# Nanobody mutations against a Variovorax protein

The target is a carboxypeptidase regulatory-like domain-containing protein from Variovorax.

Target sequence: MSSVQAFIISKNLRRALLVCACAAGAFGAQAQSAMPQWKGEGAVRYVCGGIGSDESNAIRAAMKDHPLALLFARADGAYLADVQVDIKGADGAPSLTWRASGPVCLVDIPAGRYTISATTTGGDAKSQSVTVGGGSKTASFRF

Starting nanobody, numbered sequentially: DVQLVESGGGLVQPGGSLRLSCAASESISSILMSAWYRQGPGEQRELVAVIFADGKTDYADSVKGRFTISRDNAKNMVYLLMSNLRPEDTAVYYCNRNSGGPWGQGTQVTVSS

Computed backbone of the complex, before any changes:
């Protein structure tokens, strides 16, 4: 309850309690808004997830605000994680390879032409050509 | 859509410097990244430099160490400082923000004796 104001007086006990409360508050301050941490190298940044419902909602709500989104699923609609992604840029556009931790990735990447290859852990591979630069785009990979 | 206007190009001697500017006609509510591209005669447009919201940058190999991308968020401006210019840097230079919007007219940079 909100009786914390009554504890201002005792210096020694207050310090011990403040350390404990600060530790609990620090754990609370670590709570995320469900968006995983962005990763990347050079001119490509990405975030992947969508395993949990909160994470899935956050990533999907942000898709329209980012230039590229990738979605990985089986033909029957089951979402796939752990997909090896290879983006290769043409004409000086950047390239990067990563393993997607979840079935949805947001990708912040400069305007340009790209070939995106996705390989499942089972070895199934698909490629798509995508042009980034006319608004947000979603590339769906069905295996 | 927001119109982007490039400026600062011109004729310069090899070894010279220029600073290009990119202005938006309106505020862009969220800027994830800004980038400069160039297109020489008969060539495809190529990425030159990019700057992300957290300030991290990347450059084409051909310009690393000579070009610097920067931005001024208060003025909604993006810059490309070009140093030690070479004839092969001759091109029309374009800027782009968030990998969206139409391409502007660009600004011509000509490096010649």
């Amino acid at each position: 309850m909100s009786s914390v104001q009554a504890f201002i007086i005792s210096k020694n006990l207050r310090r011990a309690l403040l350390v404990c409360a600060c530790a609990a508050g620090a754990f609370g301050a670590q709570a995320q808004s469900a968006m995983p941490q962005w990763k990347g190298e050079g001119a490509v940044r990405y975030v992947c997830g969508g395993i949990g419902s909160d994470e899935s909602n956050a990533i999907r709500a942000a898709m329209k605000d980012h230039p590229l989104a990738l979605l990985f699923a089986r033909a029957d609609g089951a979402y796939l994680a752990d997909v090896q992604v290879d983006i290769k840029g043409a004409d000086g556009a950047p390239s990067l390879t990563w393993r997607a931790s979840g079935p949805v990735c947001l990708v912040d990447i400069p305007a340009g032409r790209y070939t995106i290859s996705a390989t499942t852990t089972g070895g199934d591979a698909k490629s798509q050509s995508v042009t980034v630069g006319g608004g947000s785009k979603t590339a769906s990979f069905r295996f | 859509d927001v119109q982007l206007v490039e400026s600062g190009g011109g004729l310069v001697q090899p070894g010279g410097s220029l600073r290009l500017s990119c202005a938006a006609s309106e505020s862009i509510s969220s800027i994830l990244m800004s980038a400069w591209y160039r297109q020489g005669p008969g060539e495809q447009r190529e990425l030159v430099a990019v700057i992300f919201a957290d300030g991290k940058t990347d450059y084409a190999d051909s310009v690393k160490g000579r070009f610097t991308i920067s931005r001024d968020n208060a003025k909604n401006m993006v810059y490309l400082l070009m140093s030690n210019l070479r004839p092969e840097d001759t091109a029309v230079y374009y800027c782009n923000r968030n990998s969206g919007g139409p391409w502007g007219q660009g600004t011509q940079v000509t490096v010649s004796s």

However plausible they seem, all structures and binding effects here are computed, not measured.

1. Problem: By your best estimate, does F52Q with K56P strengthen, weaken or preserve binding? Solution: Weakens it greatly, by this estimate. In the binder's CDR2, Phe52 rests against the target's Ala43, Arg45 and Asp108, while Lys56 only grazes Arg45. The mutant has no reliable pose. Losing the ring or constraining the loop with proline could be responsible.

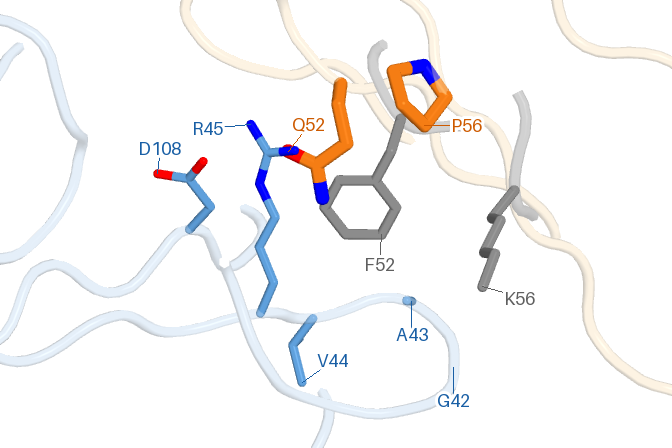
F52Q and K56P near target Ala43, Arg45 and Asp108, with old side chains gray, new ones orange and target residues blue. Dashes in these pictures mark polar contacts in a single prediction; the text counts only contacts that most of the models share.

2. Problem: Compared with the reference (the best design so far), does the M33F, N96F mutant have improved binding? Solution: No, predicted binding declines sharply. The binder's Met33, in CDR1, lies on target Asp108, Ile109 and Pro110, and its Asn96, in CDR3, brushes Ala111. The new rings may crowd this stretch, but no dependable pose confirms it.

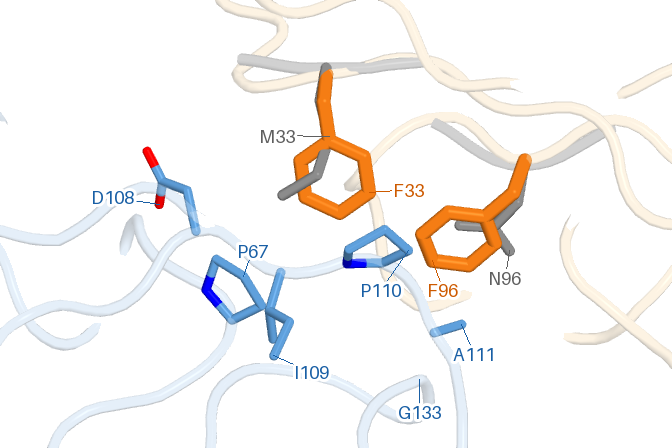
M33F and N96F, overlaid on the earlier pose, near target Asp108 to Ala111.

3. Problem: How does K56D with N96F change binding? Solution: It erodes predicted binding, and the pose is uncertain. An aspartate might be expected to suit the target's nearby Arg45, yet the pair loses. The binder's Phe96 recurs from mutant 2, making it a suspect, though it is never tested alone.

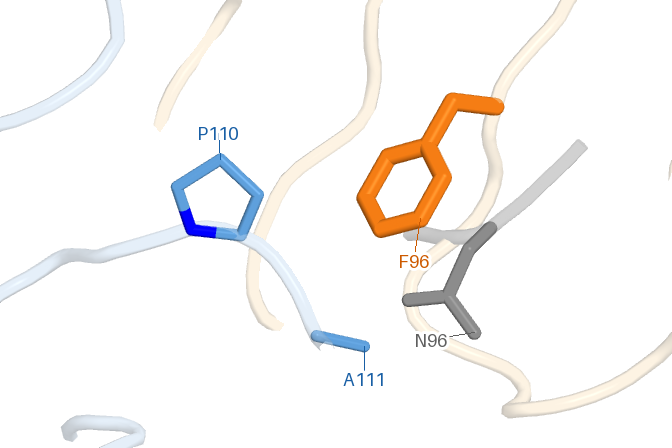
N96F beside target Pro110 and Ala111.

4. Problem: Should I expect F52I to boost binding? Solution: No, expect a steep decline, with no trustworthy pose. Isoleucine is hydrophobic too, so this single mutation suggests that the target's Ala43, Arg45 and Asp108 favor the shape or reach of a flat ring.

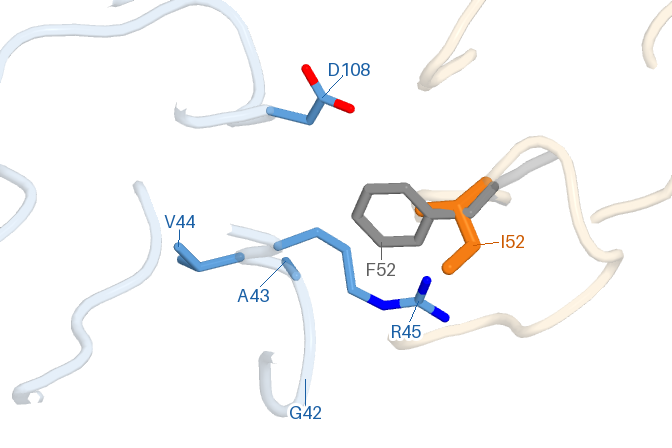
F52I, overlaid on the earlier pose, near target Ala43, Arg45 and Asp108.

5. Problem: Is the N96S, G100D mutant a stronger binder than the reference? Solution: Yes, it is predicted to be stronger and becomes the reference. In the binder's CDR3, Ser96 still skims target Ala111, and Asp100 grazes Gly134 as well as Gly133. The binder's framework Tyr37 gains packing against target Gly92 and Ala93. A subtly better fit is plausible, but neither mutation can be credited alone.

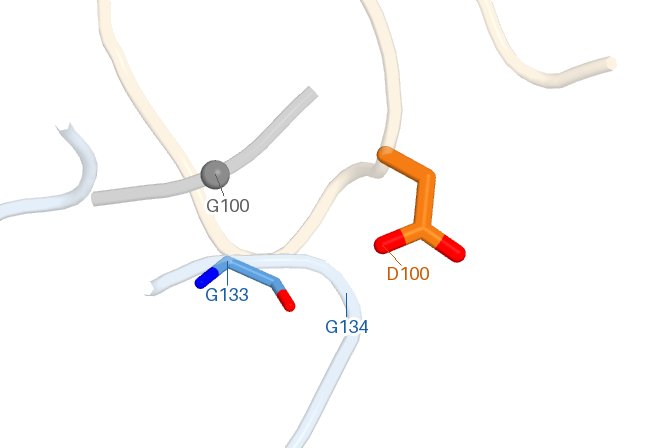
G100D near target Gly133 and Gly134, with the old binder overlaid on the new pose.

6. Problem: Would you estimate that D54E with D100H strengthens, weakens or preserves binding? Solution: Weakens it severely, by this estimate, leaving the pose unresolved. The binder's Asp54, in CDR2, forms a salt bridge with target Arg45. Glutamate keeps the charge but may overreach, while histidine removes an acid beside target Gly133 and Gly134. Either could matter.

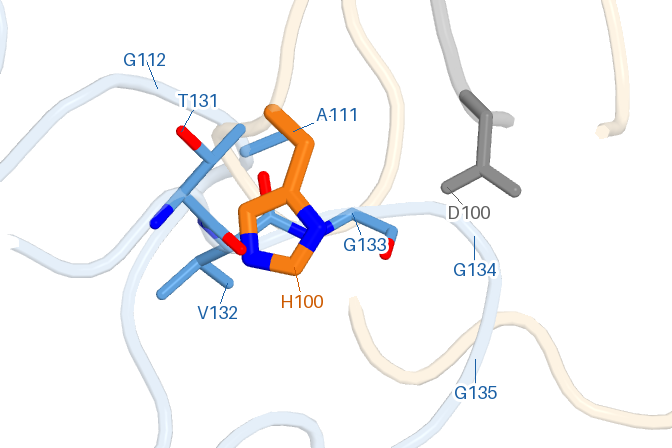
D100H, overlaid on the earlier pose, near target Gly133 and Gly134.

7. Problem: Does the F52Y mutant improve on the reference's binding? Solution: No, predicted binding falls a long way, and no convincing pose emerges. Tyrosine adds only a hydroxyl to the ring lying against target Ala43, Arg45 and Asp108. In this background, that polar group may find no suitable partner.

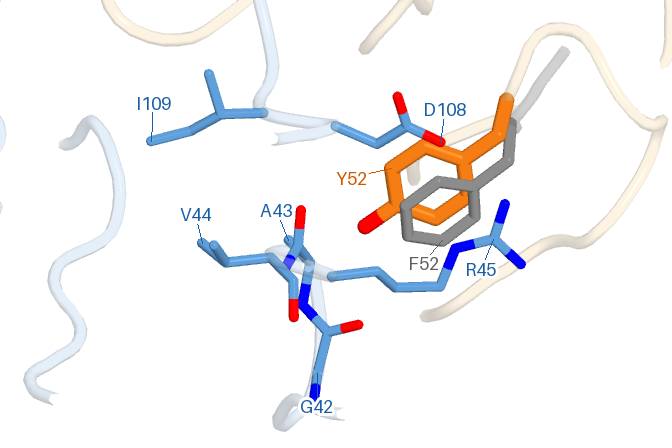
F52Y, overlaid on the earlier pose, near target Ala43, Arg45 and Asp108.

8. Problem: Briefly, what does L32N do to binding? Solution: It erodes modelled binding. The binder's Leu32, in CDR1, spans target Asp65, His66, Pro67, Gly135 and Ser136. Asparagine hydrogen-bonds to His66 and the Asp65 backbone but gives up Pro67, Gly135 and Ser136. The pose shifts: the binder's Tyr37 trades target Gly92 and Ala93 for Pro110, and its Leu47 leaves Pro94. The new hydrogen bonds apparently cannot repay the lost packing.

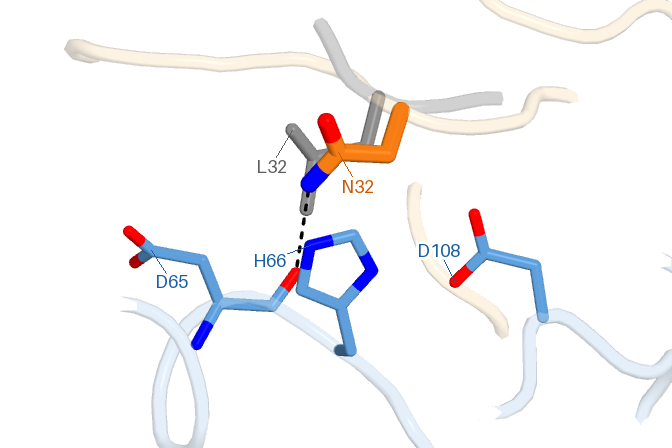
L32N near target Asp65 and His66, with the old binder overlaid on the new pose.

9. Problem: Should I expect a boost from L32F with F52L? Solution: No, expect a large decline. The binder gains a bulky ring by target His66 and Pro67 and loses one by Arg45 and Asp108. With no credible pose the cause is unclear, though the result echoes the earlier losses of Phe52.

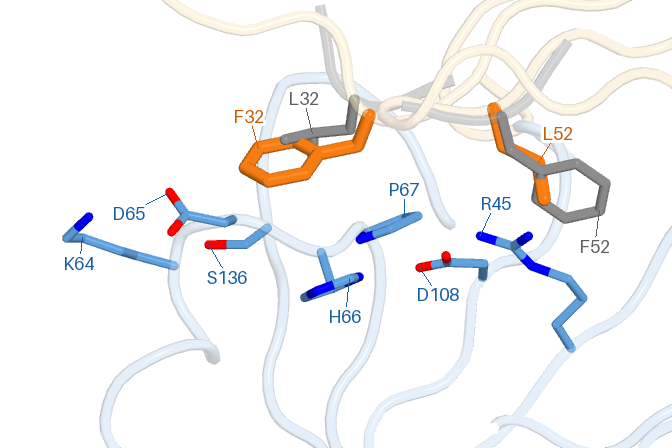
L32F and F52L, overlaid on the earlier pose, near target Arg45, His66, Pro67 and Asp108.

10. Problem: Does the D58Y, N98A mutant bind more strongly than the reference? Solution: Yes, by prediction, and it becomes the reference. In the binder's CDR2, Asp58 touches only target Gly42, whereas Tyr58 also covers Ala43. Such small residues leave a surface that may suit a ring. In its CDR3, Ala98 still brushes target Gly133 and Gly134 but no longer Gly135. The mutations' separate shares are unknown.

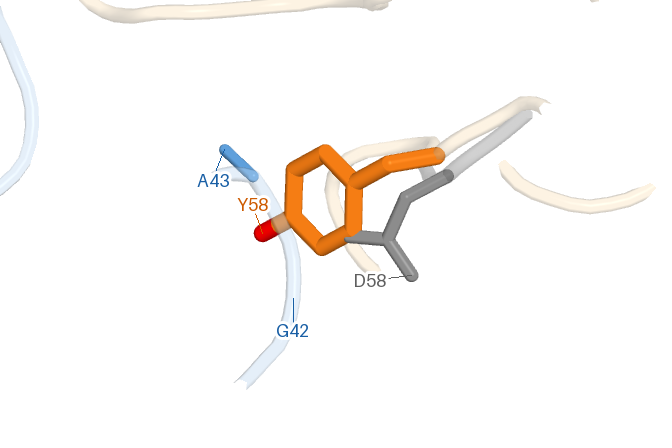
D58Y beside target Gly42 and Ala43.

11. Problem: What is your estimate for S30D: stronger, weaker or preserved binding? Solution: Weaker, by this estimate. The binder's Ser30, in CDR1, lightly touches target Gly134 and Gly135. Aspartate makes no lasting contact, and the binder's Val50 loses target Pro110. A charge without a partner may unsettle the fit.

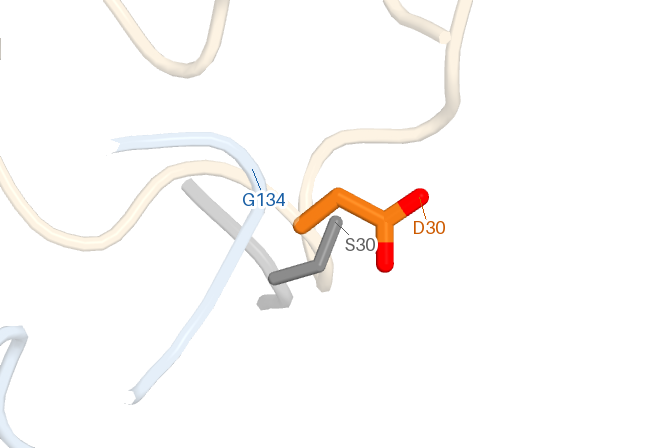
S30D near target Gly134.

12. Problem: Compared with the reference, does Y58D with S96N improve binding? Solution: No, computed binding declines steeply. Both mutations restore starting residues. The binder's Asp58 keeps target Gly42 but loses Ala43, while its Asn96 presses more closely on Ala111. This suggests that Tyr58, Ser96 or both contribute to the earlier gains.

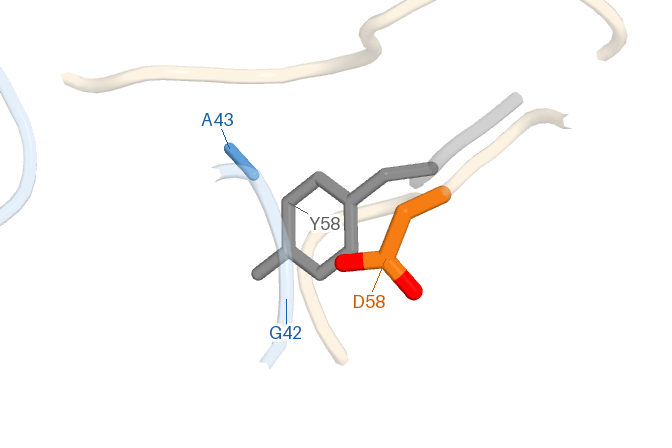
Y58D beside target Gly42 and Ala43.

13. Problem: How does R97Q with A98T change binding? Solution: It erodes predicted binding heavily, with no settled pose. The binder's Arg97 grazes target Ala111 and Val132 to Gly134, and its Ala98 grazes Gly133 and Gly134. Such light contacts do not explain the loss; the shape of CDR3 may be affected.

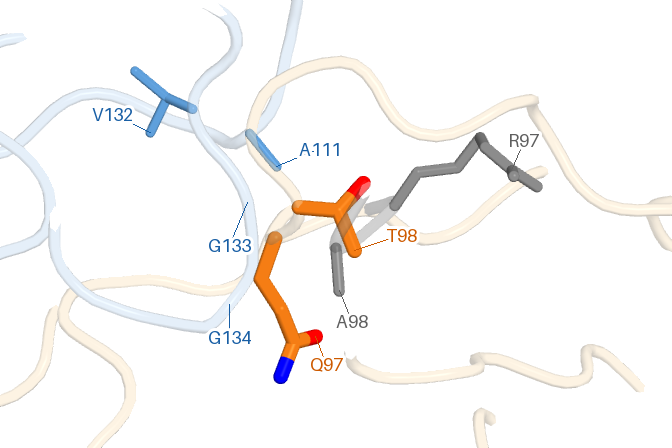
R97Q and A98T, overlaid on the earlier pose, near target Ala111 and Val132 to Gly134.

14. Problem: Should I expect M33V with S96Q to boost binding? Solution: No, expect about the same, so the reference stays. Like Met33, the binder's Val33 contacts target Pro67 and Asp108 to Pro110. Its Gln96 packs against target Ala111, and its Ala35 gains Pro110. A smaller hydrophobe at 33 and a longer polar residue at 96 seem tolerated together.

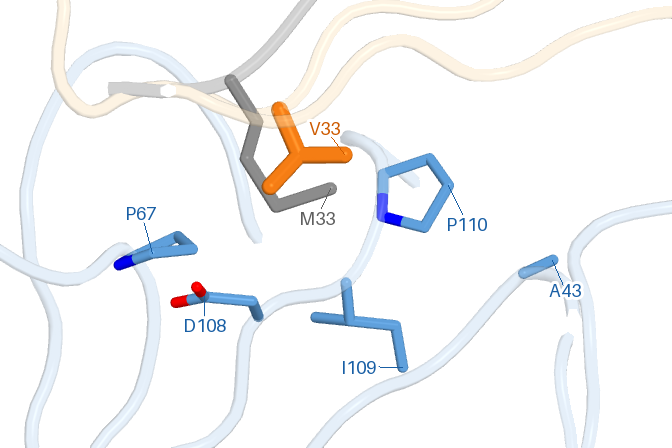
M33V near target Pro67 and Asp108 to Pro110.

15. Problem: Does F52Y give a stronger binder than the current reference? Solution: Yes, it is modelled as stronger and becomes the reference. The binder's Tyr52 hydrogen-bonds to the backbone of target Ala43, Asp108 and Ile109, and packs against the last two. The binder's Lys56 now contacts target Arg45, its Leu32 gains Gly135, and its Met33 trades Pro67, Asp108 and Ile109 for Ala111. The same mutation fares badly in mutant 7, so D58Y, N98A or both presumably help position the hydroxyl.

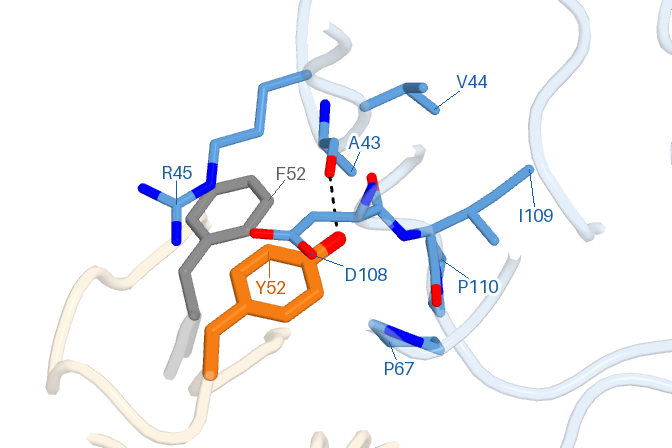
F52Y near target Ala43, Asp108 and Ile109.

16. Problem: By your estimate, does Y52T strengthen, weaken or preserve binding? Solution: Weakens it drastically, by this estimate, with no reliable pose. Threonine keeps a hydroxyl but lacks the ring, and is probably too short to reach the backbone of target Ala43, Asp108 and Ile109.

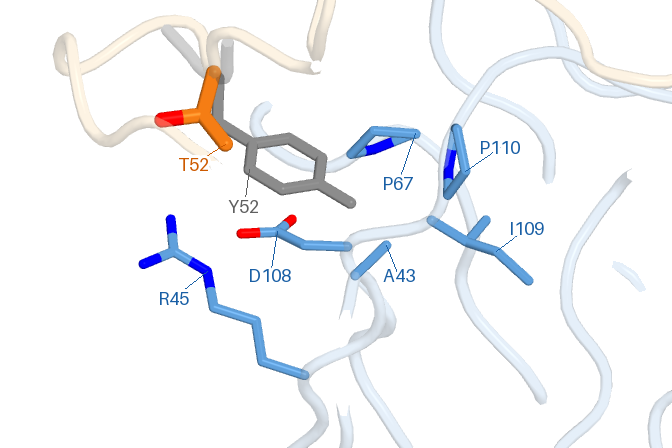
Y52T, overlaid on the earlier pose, near target Ala43, Asp108 and Ile109.

The best design is mutant 15, carrying F52Y, D58Y, N96S, N98A and G100D. It is predicted to bind far better than the start, with a confidently modelled interface.

Final sequence: DVQLVESGGGLVQPGGSLRLSCAASESISSILMSAWYRQGPGEQRELVAVIYADGKTYYADSVKGRFTISRDNAKNMVYLLMSNLRPEDTAVYYCSRASDGPWGQGTQVTVSS

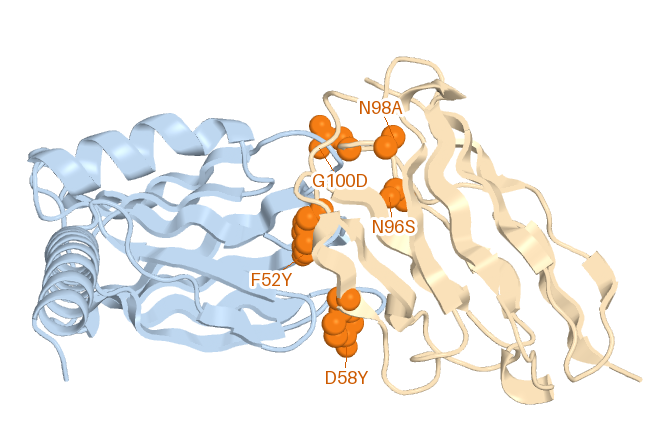
The final complex, with the target pale blue, the binder pale orange and side chains that differ from the start as orange spheres.

The predictions favor a binder that packs against the target's loops and hydrogen-bonds to exposed backbone. Binder position 52 wants an aromatic ring by target Asp108 and Ile109, with tyrosine preferred only once Tyr58 and Ala98 are present. The binder's Tyr58 covers target Gly42 and Ala43, and its Leu32 bridges Asp65 to Pro67 and Gly134 to Ser136. Its hydrophobic Met33, Leu47 and Val50 gather around target Pro110, while its Tyr37 bonds to the Ala111 backbone. The binder's acidic Asp54 and Asp100 pair with target Arg45 and Lys137, respectively.

The predictions disfavor nonaromatic residues at binder position 52, asparagine at 32 and aspartate at 30. Phenylalanine at 33 or 96 and replacement of Asp54 or Arg97 also merit caution, although these are tested only in pairs.